# Nanobody edits at a helical site on a NifU domain

A proline set within a helix was the most distinctive residue of the site, where a nonpolar patch lay beside a row of charged side chains. The target was the NIF system FeS cluster assembly NifU C-terminal domain-containing protein from Candidatus Azambacteria, and the binder was a 113-residue nanobody.

Target sequence: MTKDSKAKIRKVLNAIRPALALHAGDVELVDFEKKSGVVTLRLKGGCMACPFSPMTGKEIEKILKREAAEVKKVKIIN

Starting nanobody: QVQLQESGGGLVQPGGSLRLSCAASGTDFDEIVDGWYRQAPGKERELVASILVDGPAMYAESVEGRFTISRDNVKNTLYLQMNSLKPEDTAMYYCRDNLGESWGQGTQVTVSS

A model of the two together, with the target as the first chain:
């Protein structure tokens, strides 16, 4: 049952959402592949100069790995 | 379970400075996402500043350049340094442990000419 893994991922993303919203950003969980541990996220907001570009992806990966041991890697798509 | 206690508010003239503190007790302080929010009378509570565990601080545009959020993990304390205060900054200020979904009781900041 993968409900717990996705729930943990969504809880972390919800905790981050207010910070993303400061500059009209958001994040969406696109997919979690349980066998590989790969989480695919879409960062929203569209701003190339937004503080939530590639550096934010690295920060989100750190947080997810700490809160959900099943997570091995985070992929960011636009 | 975590108890959050804000302090450092007060009455200050425009252009003045205040430093708010948020002390956490009980369980461990959430090191993932912490923030300062404010609520003025008749308005919705709004995020003012946020800090990620290892990442940059993020600020609402209305306070950027004037406010600085920081965290002391030894003291389990979150700070908000507020400079160049304006009457529009008048509000009750709250800290929040976003992952633990806990709020403090608030500390009043009043900027009055």
């Amino acid at each position: 049952m993968t409900k717990d893994s996705k729930a943990k991922i969504r809880k972390v993303l919800n905790a981050i959402r207010p910070a993303l919203a400061l500059h009209a950003g958001d994040v969406e969980l696109v997919d979690f592949e349980k066998k590989s541990g790969v989480v695919t996220l879409r960062l929203k907001g569209g701003c190339m100069a937004c503080p939530f570009s590639p550096m934010t992806g690295k920060e989100i990966e750190k947080i997810l790995k700490r809160e959900a041991a099943e997570v091995k890697k985070v992929k960011i798509i636009n | 379970q975590v108890q959050l206690q804000e302090s450092g508010g007060g009455l200050v003239q425009p252009g003045g400075s205040l430093r708010l503190s948020c002390a956490a007790s009980g369980t461990d302080f959430d090191e993932i996402v912490d923030g300062w929010y404010r609520q003025a009378p008749g308005k919705e509570r709004e995020l003012v500043a946020s800090i990620l565990v290892d990442g940059p601080a993020m600020y609402a545009e209305s306070v950027e350049g004037r406010f600085t959020i920081s965290r002391d993990n030894v003291k389990n304390t979150l700070y908000l340094q507020m400079n160049s205060l304006k009457p529009e900054d008048t509000a009750m200020y709250y800290c929040r442990d976003n992952l633990g979904e806990s709020w403090g009781q608030g500390t009043q900041v009043t900027v009055s000419s």

All structures and effects on binding are computed estimates, and none was measured. Numbering is sequential along each chain, with no antibody scheme applied.

In the starting model, nanobody framework residue L47 rested against that proline, target P18, and against L22. The three CDR loops covered nonpolar target residues including A15, I16, A19 and I63, while nanobody E31 and D54 formed salt bridges with target R66 and K62, respectively. Each variant edited the nanobody and was compared with the working design, the best up to that point.

## 1. Y59G and L99Q

Y59 in CDR2 grazed target L22 and H23, while L99 in CDR3 packed against K11, A15 and E67. The modelled interface deteriorated sharply, and the starting design was kept. No reliable pose emerged. Glutamine may have suited the nonpolar contact poorly, or glycine may have loosened the strand after CDR2.

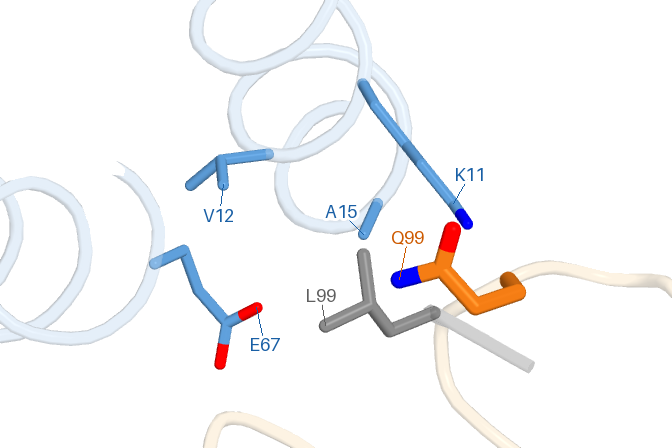
L99Q overlaid on the earlier pose near target K11, V12, A15 and E67, with the old side chain gray, the new one orange and target residues blue. Only one of the repeated predictions is pictured each time, with dashes for its possible hydrogen bonds; only those that persist from model to model count as bonds in the text.

## 2. V53W and P56K

Within CDR2, V53 lightly touched target I63 and R66, and P56 lay against M55. The calculation strongly disfavored the pair, which was dropped. The nanobody could not be placed with confidence. Tryptophan may have been too bulky, and lysine both removed proline's rigidity and added positive charge to a loop near target K62.

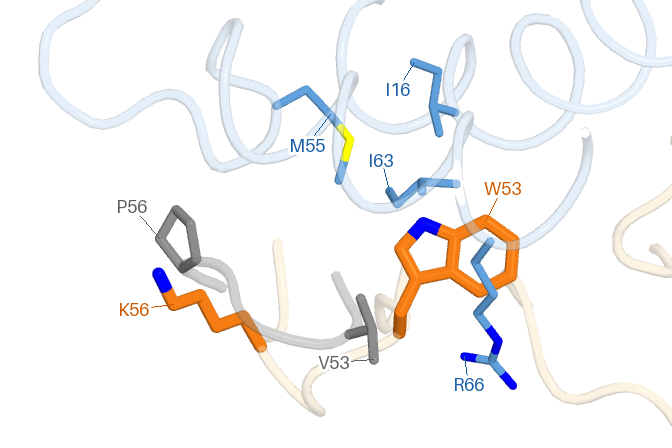
V53W and P56K with target I16, M55, I63 and R66.

## 3. L52F and N98E

L52 in CDR2 packed against target E59, and N98 in CDR3 contacted A15 and hydrogen-bonded to its backbone. These edits were predicted to strengthen binding, and the variant became the working design.

Nanobody F52 reached target I16, A19 and I63, while E98 stayed against A15 without the hydrogen bond. An aromatic ring suits such a nonpolar patch and was the likelier source of the gain, although neither edit was tested alone.

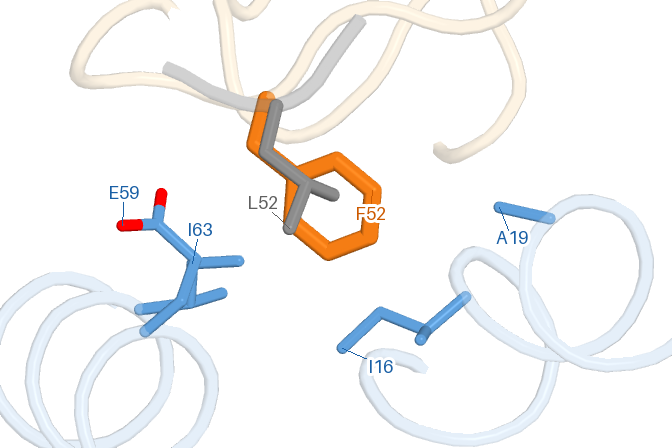
L52F with target I16, A19, E59 and I63.

## 4. F52Q and E98R

Nanobody F52 covered target I16, A19 and I63, and E98 rested on A15. Predicted binding weakened greatly, so both residues were retained. No dependable pose was found. Glutamine put a polar amide in place of the ring, and arginine reversed a charge on the loop near target K11; either could have been responsible.

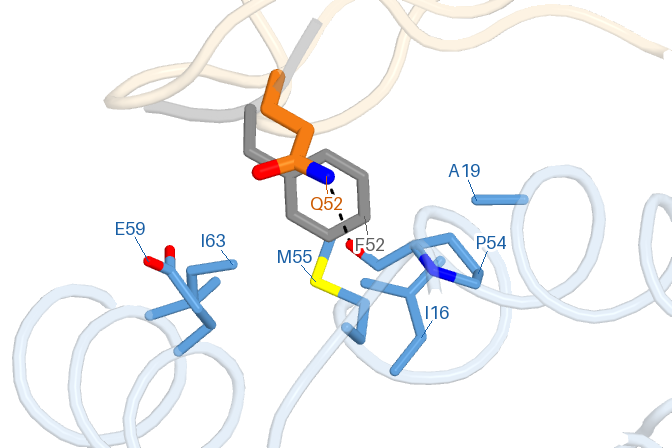
F52Q with target I16, A19, M55, E59 and I63.

## 5. V33I and D54T

V33 in CDR1 touched target A15. D54 in CDR2 formed a salt bridge with target K62 but also lay near the like charge of E59. The modelled interface was essentially unchanged in quality, and the working design stood.

I33 still touched target A15, and T54 hydrogen-bonded to E59. Nanobody I32 gained contact with target V12, while F52 lost A19. Relief of repulsion may have roughly offset the lost salt bridge.

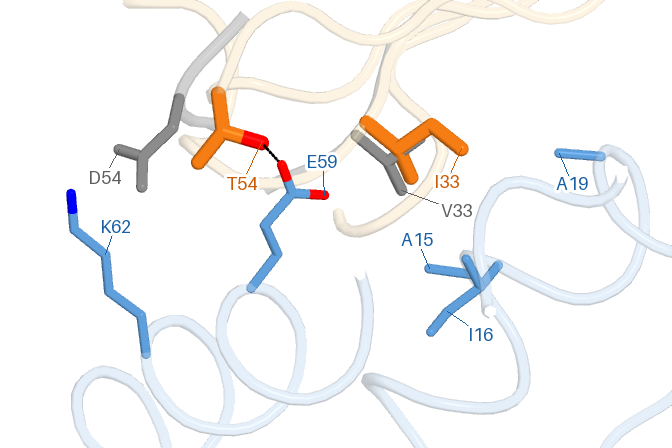
V33I and D54T with target A15, I16, A19, E59 and K62.

## 6. V33I, P56Q and A57T

Nanobody V33 contacted target A15, P56 contacted E59, and A57 had no consistent partner. This combination was heavily disfavored by the calculation and was set aside. It gave no trustworthy pose. Because I33 had been tolerated in variant 5, suspicion fell on the adjacent CDR2 edits, which may have changed the loop's shape.

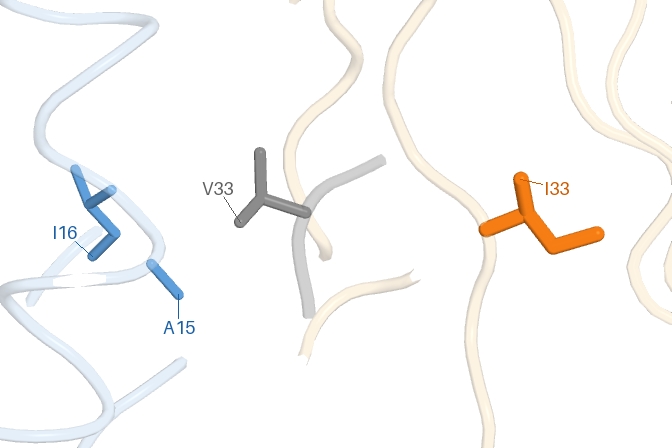
V33I overlaid on the earlier pose near target A15 and I16.

## 7. V33R, F52L and V53P

Nanobody V33 lay against target A15, F52 against I16, A19 and I63, and V53 against I63 and R66. The modelled interface deteriorated severely, and the edits were discarded. The pose was uncertain. Leucine had been workable at position 52 initially, so a charge on the nonpolar patch or a proline constraining CDR2 seemed the greater liability.

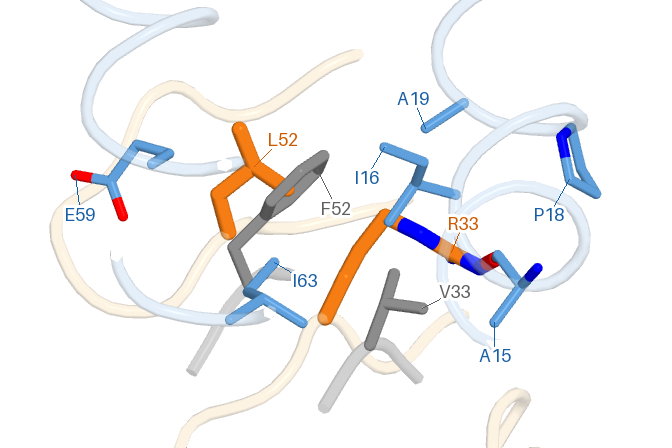
F52L and V33R with target A15, I16, A19 and I63.

## 8. D34N, D54T and P56Q

D34 in CDR1 made no regular target contact. Nanobody D54 paired with target K62 while sitting near E59, and P56 packed against E59. The calculation favored this variant, and all three edits entered the working design.

T54 hydrogen-bonded to target E59 and packed against E59 and K62; Q56 kept the E59 contact, and N34 still had no steady partner. Removing two negative charges may have eased the approach to E59. D54T had brought no net gain in variant 5 and P56Q had appeared in the disfavored variant 6, so their value may have depended on the accompanying edits.

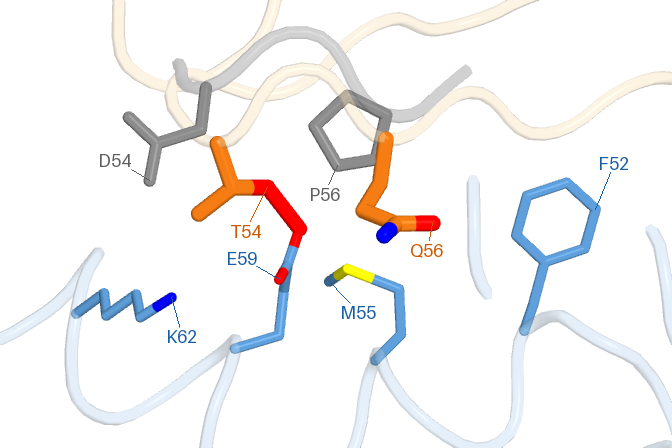
D54T and P56Q with target M55, E59 and K62.

## 9. S50R and Y59I

In CDR2, S50 brushed target A19, and Y59 made a backbone hydrogen bond with H23. A large loss of binding was predicted, and the working design was kept. No convincing pose was obtained. Arginine probably lacked room against A19, although replacing tyrosine could also have disturbed the strand facing H23.

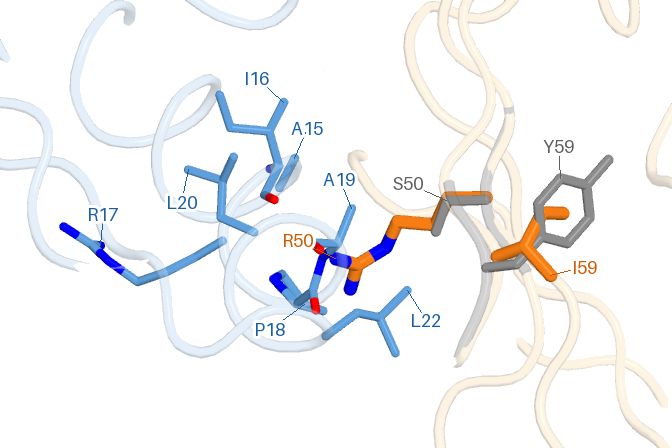
Y59I and S50R overlaid on the earlier pose near target P18, A19 and L22.

## 10. T54D, E98Y and L99T

Nanobody T54 hydrogen-bonded to target E59 and touched K62. E98 rested on target A15, and L99 spanned K11, V12, A15 and E67. The calculation strongly disfavored the variant, which went no further. Its placement was unreliable. Earlier working designs had carried D54, making the CDR3 edits more suspect: threonine offered less nonpolar reach, and tyrosine added bulk.

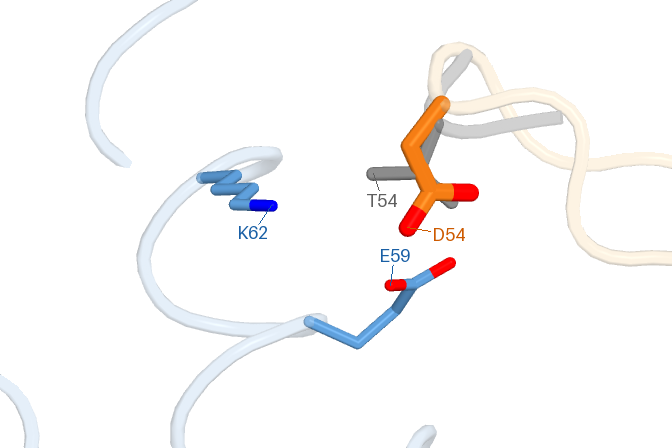
T54D overlaid on the earlier pose near target E59 and K62.

## 11. F52Y and L99F

Nanobody F52 packed against target I16, A19 and I63, and L99 against K11, V12, A15 and E67. The modelled interface deteriorated markedly, and neither edit was kept. No pose was well supported. Although both edits looked conservative, tyrosine may have buried an unpaired hydroxyl, and phenylalanine may have fitted poorly in leucine's place.

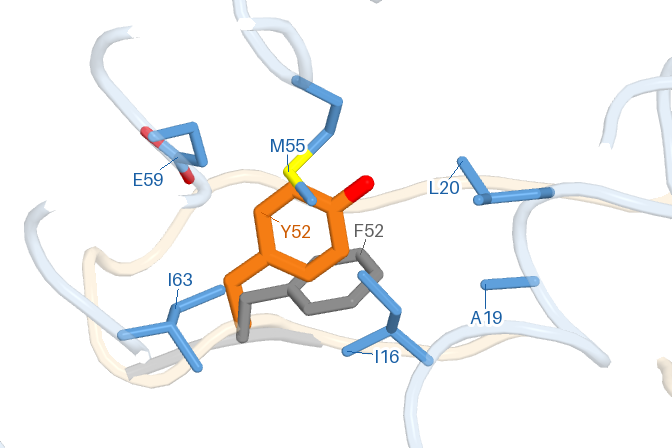
F52Y overlaid on the earlier pose near target I16, A19 and I63.

## 12. V33W and E98S

Nanobody V33 touched target A15 and I16, and E98 touched A15. The pair was predicted to weaken binding substantially and was not adopted.

W33 packed against target I16 and A19, while S98 scarcely reached A15. Nanobody L99 lost target K11, F52 gained E59, and D30 was no longer close to the like charge of E67. The large ring may have shifted the loops as serine thinned the CDR3 contact.

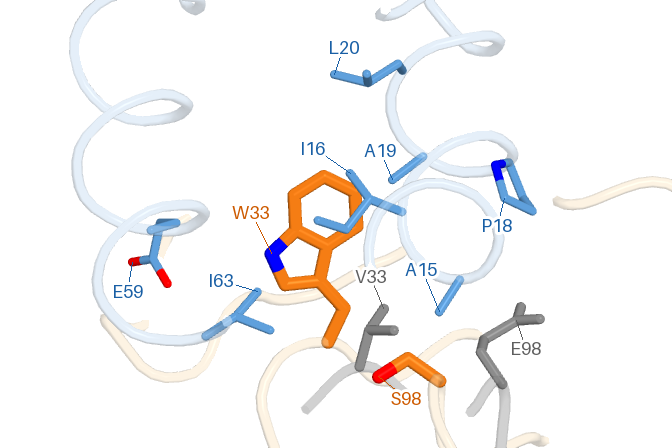
V33W and E98S with target A15, I16, A19 and E59.

## 13. I32S and V53T

I32 in CDR1 packed against target I63, and V53 in CDR2 against R66. The modelled interface improved, and this variant became the working design.

T53 hydrogen-bonded to target E59 and K62, made a backbone hydrogen bond with E59, and packed against both residues and I63. S32 only grazed target R66, but neighboring nanobody E31 added packing and a backbone hydrogen bond there. Nanobody S50 gained target A19, V33 lost A15, F52 lost I63, and D30 moved clear of E67. Threonine resembles valine in size but has a hydroxyl suited to these charged partners, and the smaller serine may have let CDR1 settle closer. Their contributions were not separated.

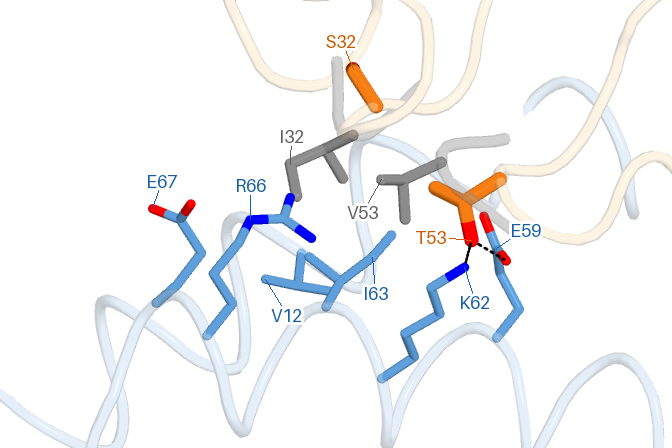
V53T and I32S with target E59, K62, I63 and R66.

## 14. T54N, Q56A and E98P

Nanobody T54 now only skimmed target E59 and K62, while Q56 rested on M55 and E98 on A15. The calculation disfavored these edits by a wide margin, and they were dropped.

N54 packed against target E59 with a backbone hydrogen bond, P98 still touched A15, and A56 had no steady partner. Nanobody L47 and M58 gained target A19 and L22, respectively, but S50 lost A19, F52 lost I16 and T53 lost I63. Poorer central packing probably outweighed the gains.

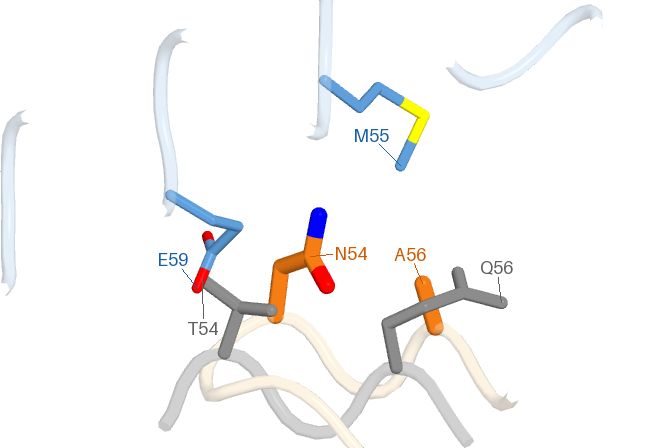
T54N and Q56A with target M55 and E59.

## 15. S32G and T53Y

Nanobody S32 lightly contacted target R66, while T53 hydrogen-bonded to E59 and K62 and packed against I63. Predicted binding weakened, leaving the working design in place.

G32 still grazed target R66. Y53 packed against K62 and I63 without threonine's hydrogen bonds, and nanobody S50 lost target A19. The missing bonds were the likeliest cause, since tyrosine holds its hydroxyl much farther from the backbone.

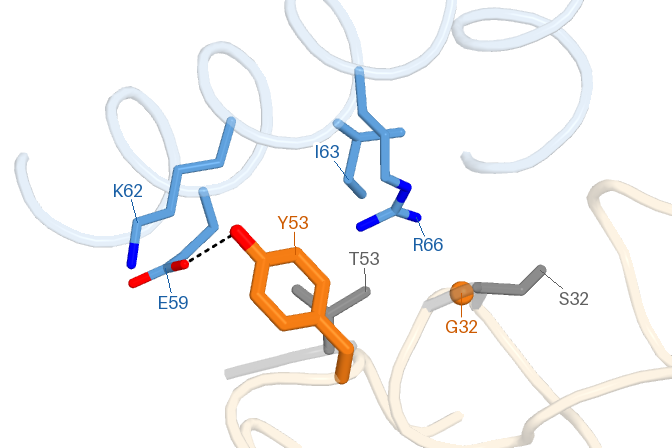
T53Y and S32G with target E59, K62, I63 and R66.

## 16. E31Q, V33K and T53H

Nanobody E31 formed a salt bridge with target R66, V33 packed against I16, and T53 hydrogen-bonded to E59 and K62. The modelled interface deteriorated greatly, and the variant was rejected. No credible pose remained. The edits removed the salt bridge's negative charge, put lysine by a nonpolar residue and replaced the compact hydroxyl; any could have contributed.

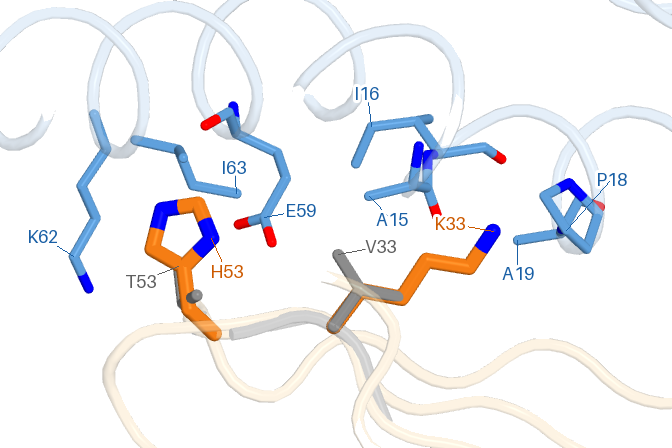
T53H and V33K overlaid on the earlier pose near target I16, E59, K62 and I63.

## 17. F52H and Q56W

Nanobody F52 lay against target I16 and E59, and Q56 against M55. These edits were predicted to weaken binding considerably and were not carried forward.

H52 made only slight contact with target A19 and E59, while W56 packed against M55 and the target's own F52. Nanobody E31 lost its packing against target R66, and T53 its hydrogen bond to K62. The smaller, more polar histidine probably covered the patch less well, and tryptophan may have displaced the loop.

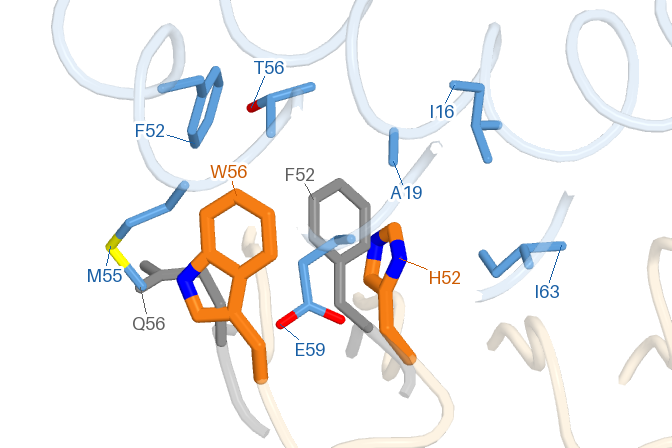
F52H and Q56W with target I16, A19, F52, M55 and E59.

## The final design and what the target favors

Variant 13 was the best overall, carrying I32S, D34N, L52F, V53T, D54T, P56Q and N98E. The calculation favored it far above the starting design, although its interface was predicted with only moderate confidence.

Final nanobody: QVQLQESGGGLVQPGGSLRLSCAASGTDFDESVNGWYRQAPGKERELVASIFTTGQAMYAESVEGRFTISRDNVKNTLYLQMNSLKPEDTAMYYCRDELGESWGQGTQVTVSS

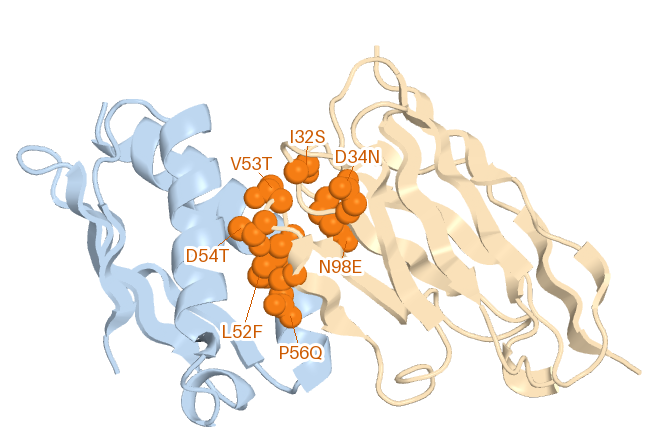
The final complex, with the target pale blue, the nanobody pale orange and side chains that differ from the start as orange spheres.

The predictions favored closely fitted cover of the target's nonpolar patch. Nanobody F52 and V33 met target I16, S50 and M58 met A19, L47 met P18 and L22, and L99 spanned K11, V12, A15, I63 and E67. Phenylalanine was preferred at position 52, leucine at 99 and a modest aliphatic side chain at 33, with E98 resting on target A15.

Along the charged row, the predictions favored a compact hydroxyl at nanobody position 53 for target E59 and K62, and retained an acid at 31 for R66. Small polar residues at 32 and 54 and glutamine at 56, beside target M55, completed the preferred set.

Variants with polar replacements at nanobody positions 52 or 99, large or positively charged residues at 33 or 50, or bulky rings at 53 were disfavored. Because edits always came in groups, these are patterns to avoid, and no single substitution was shown to be the cause.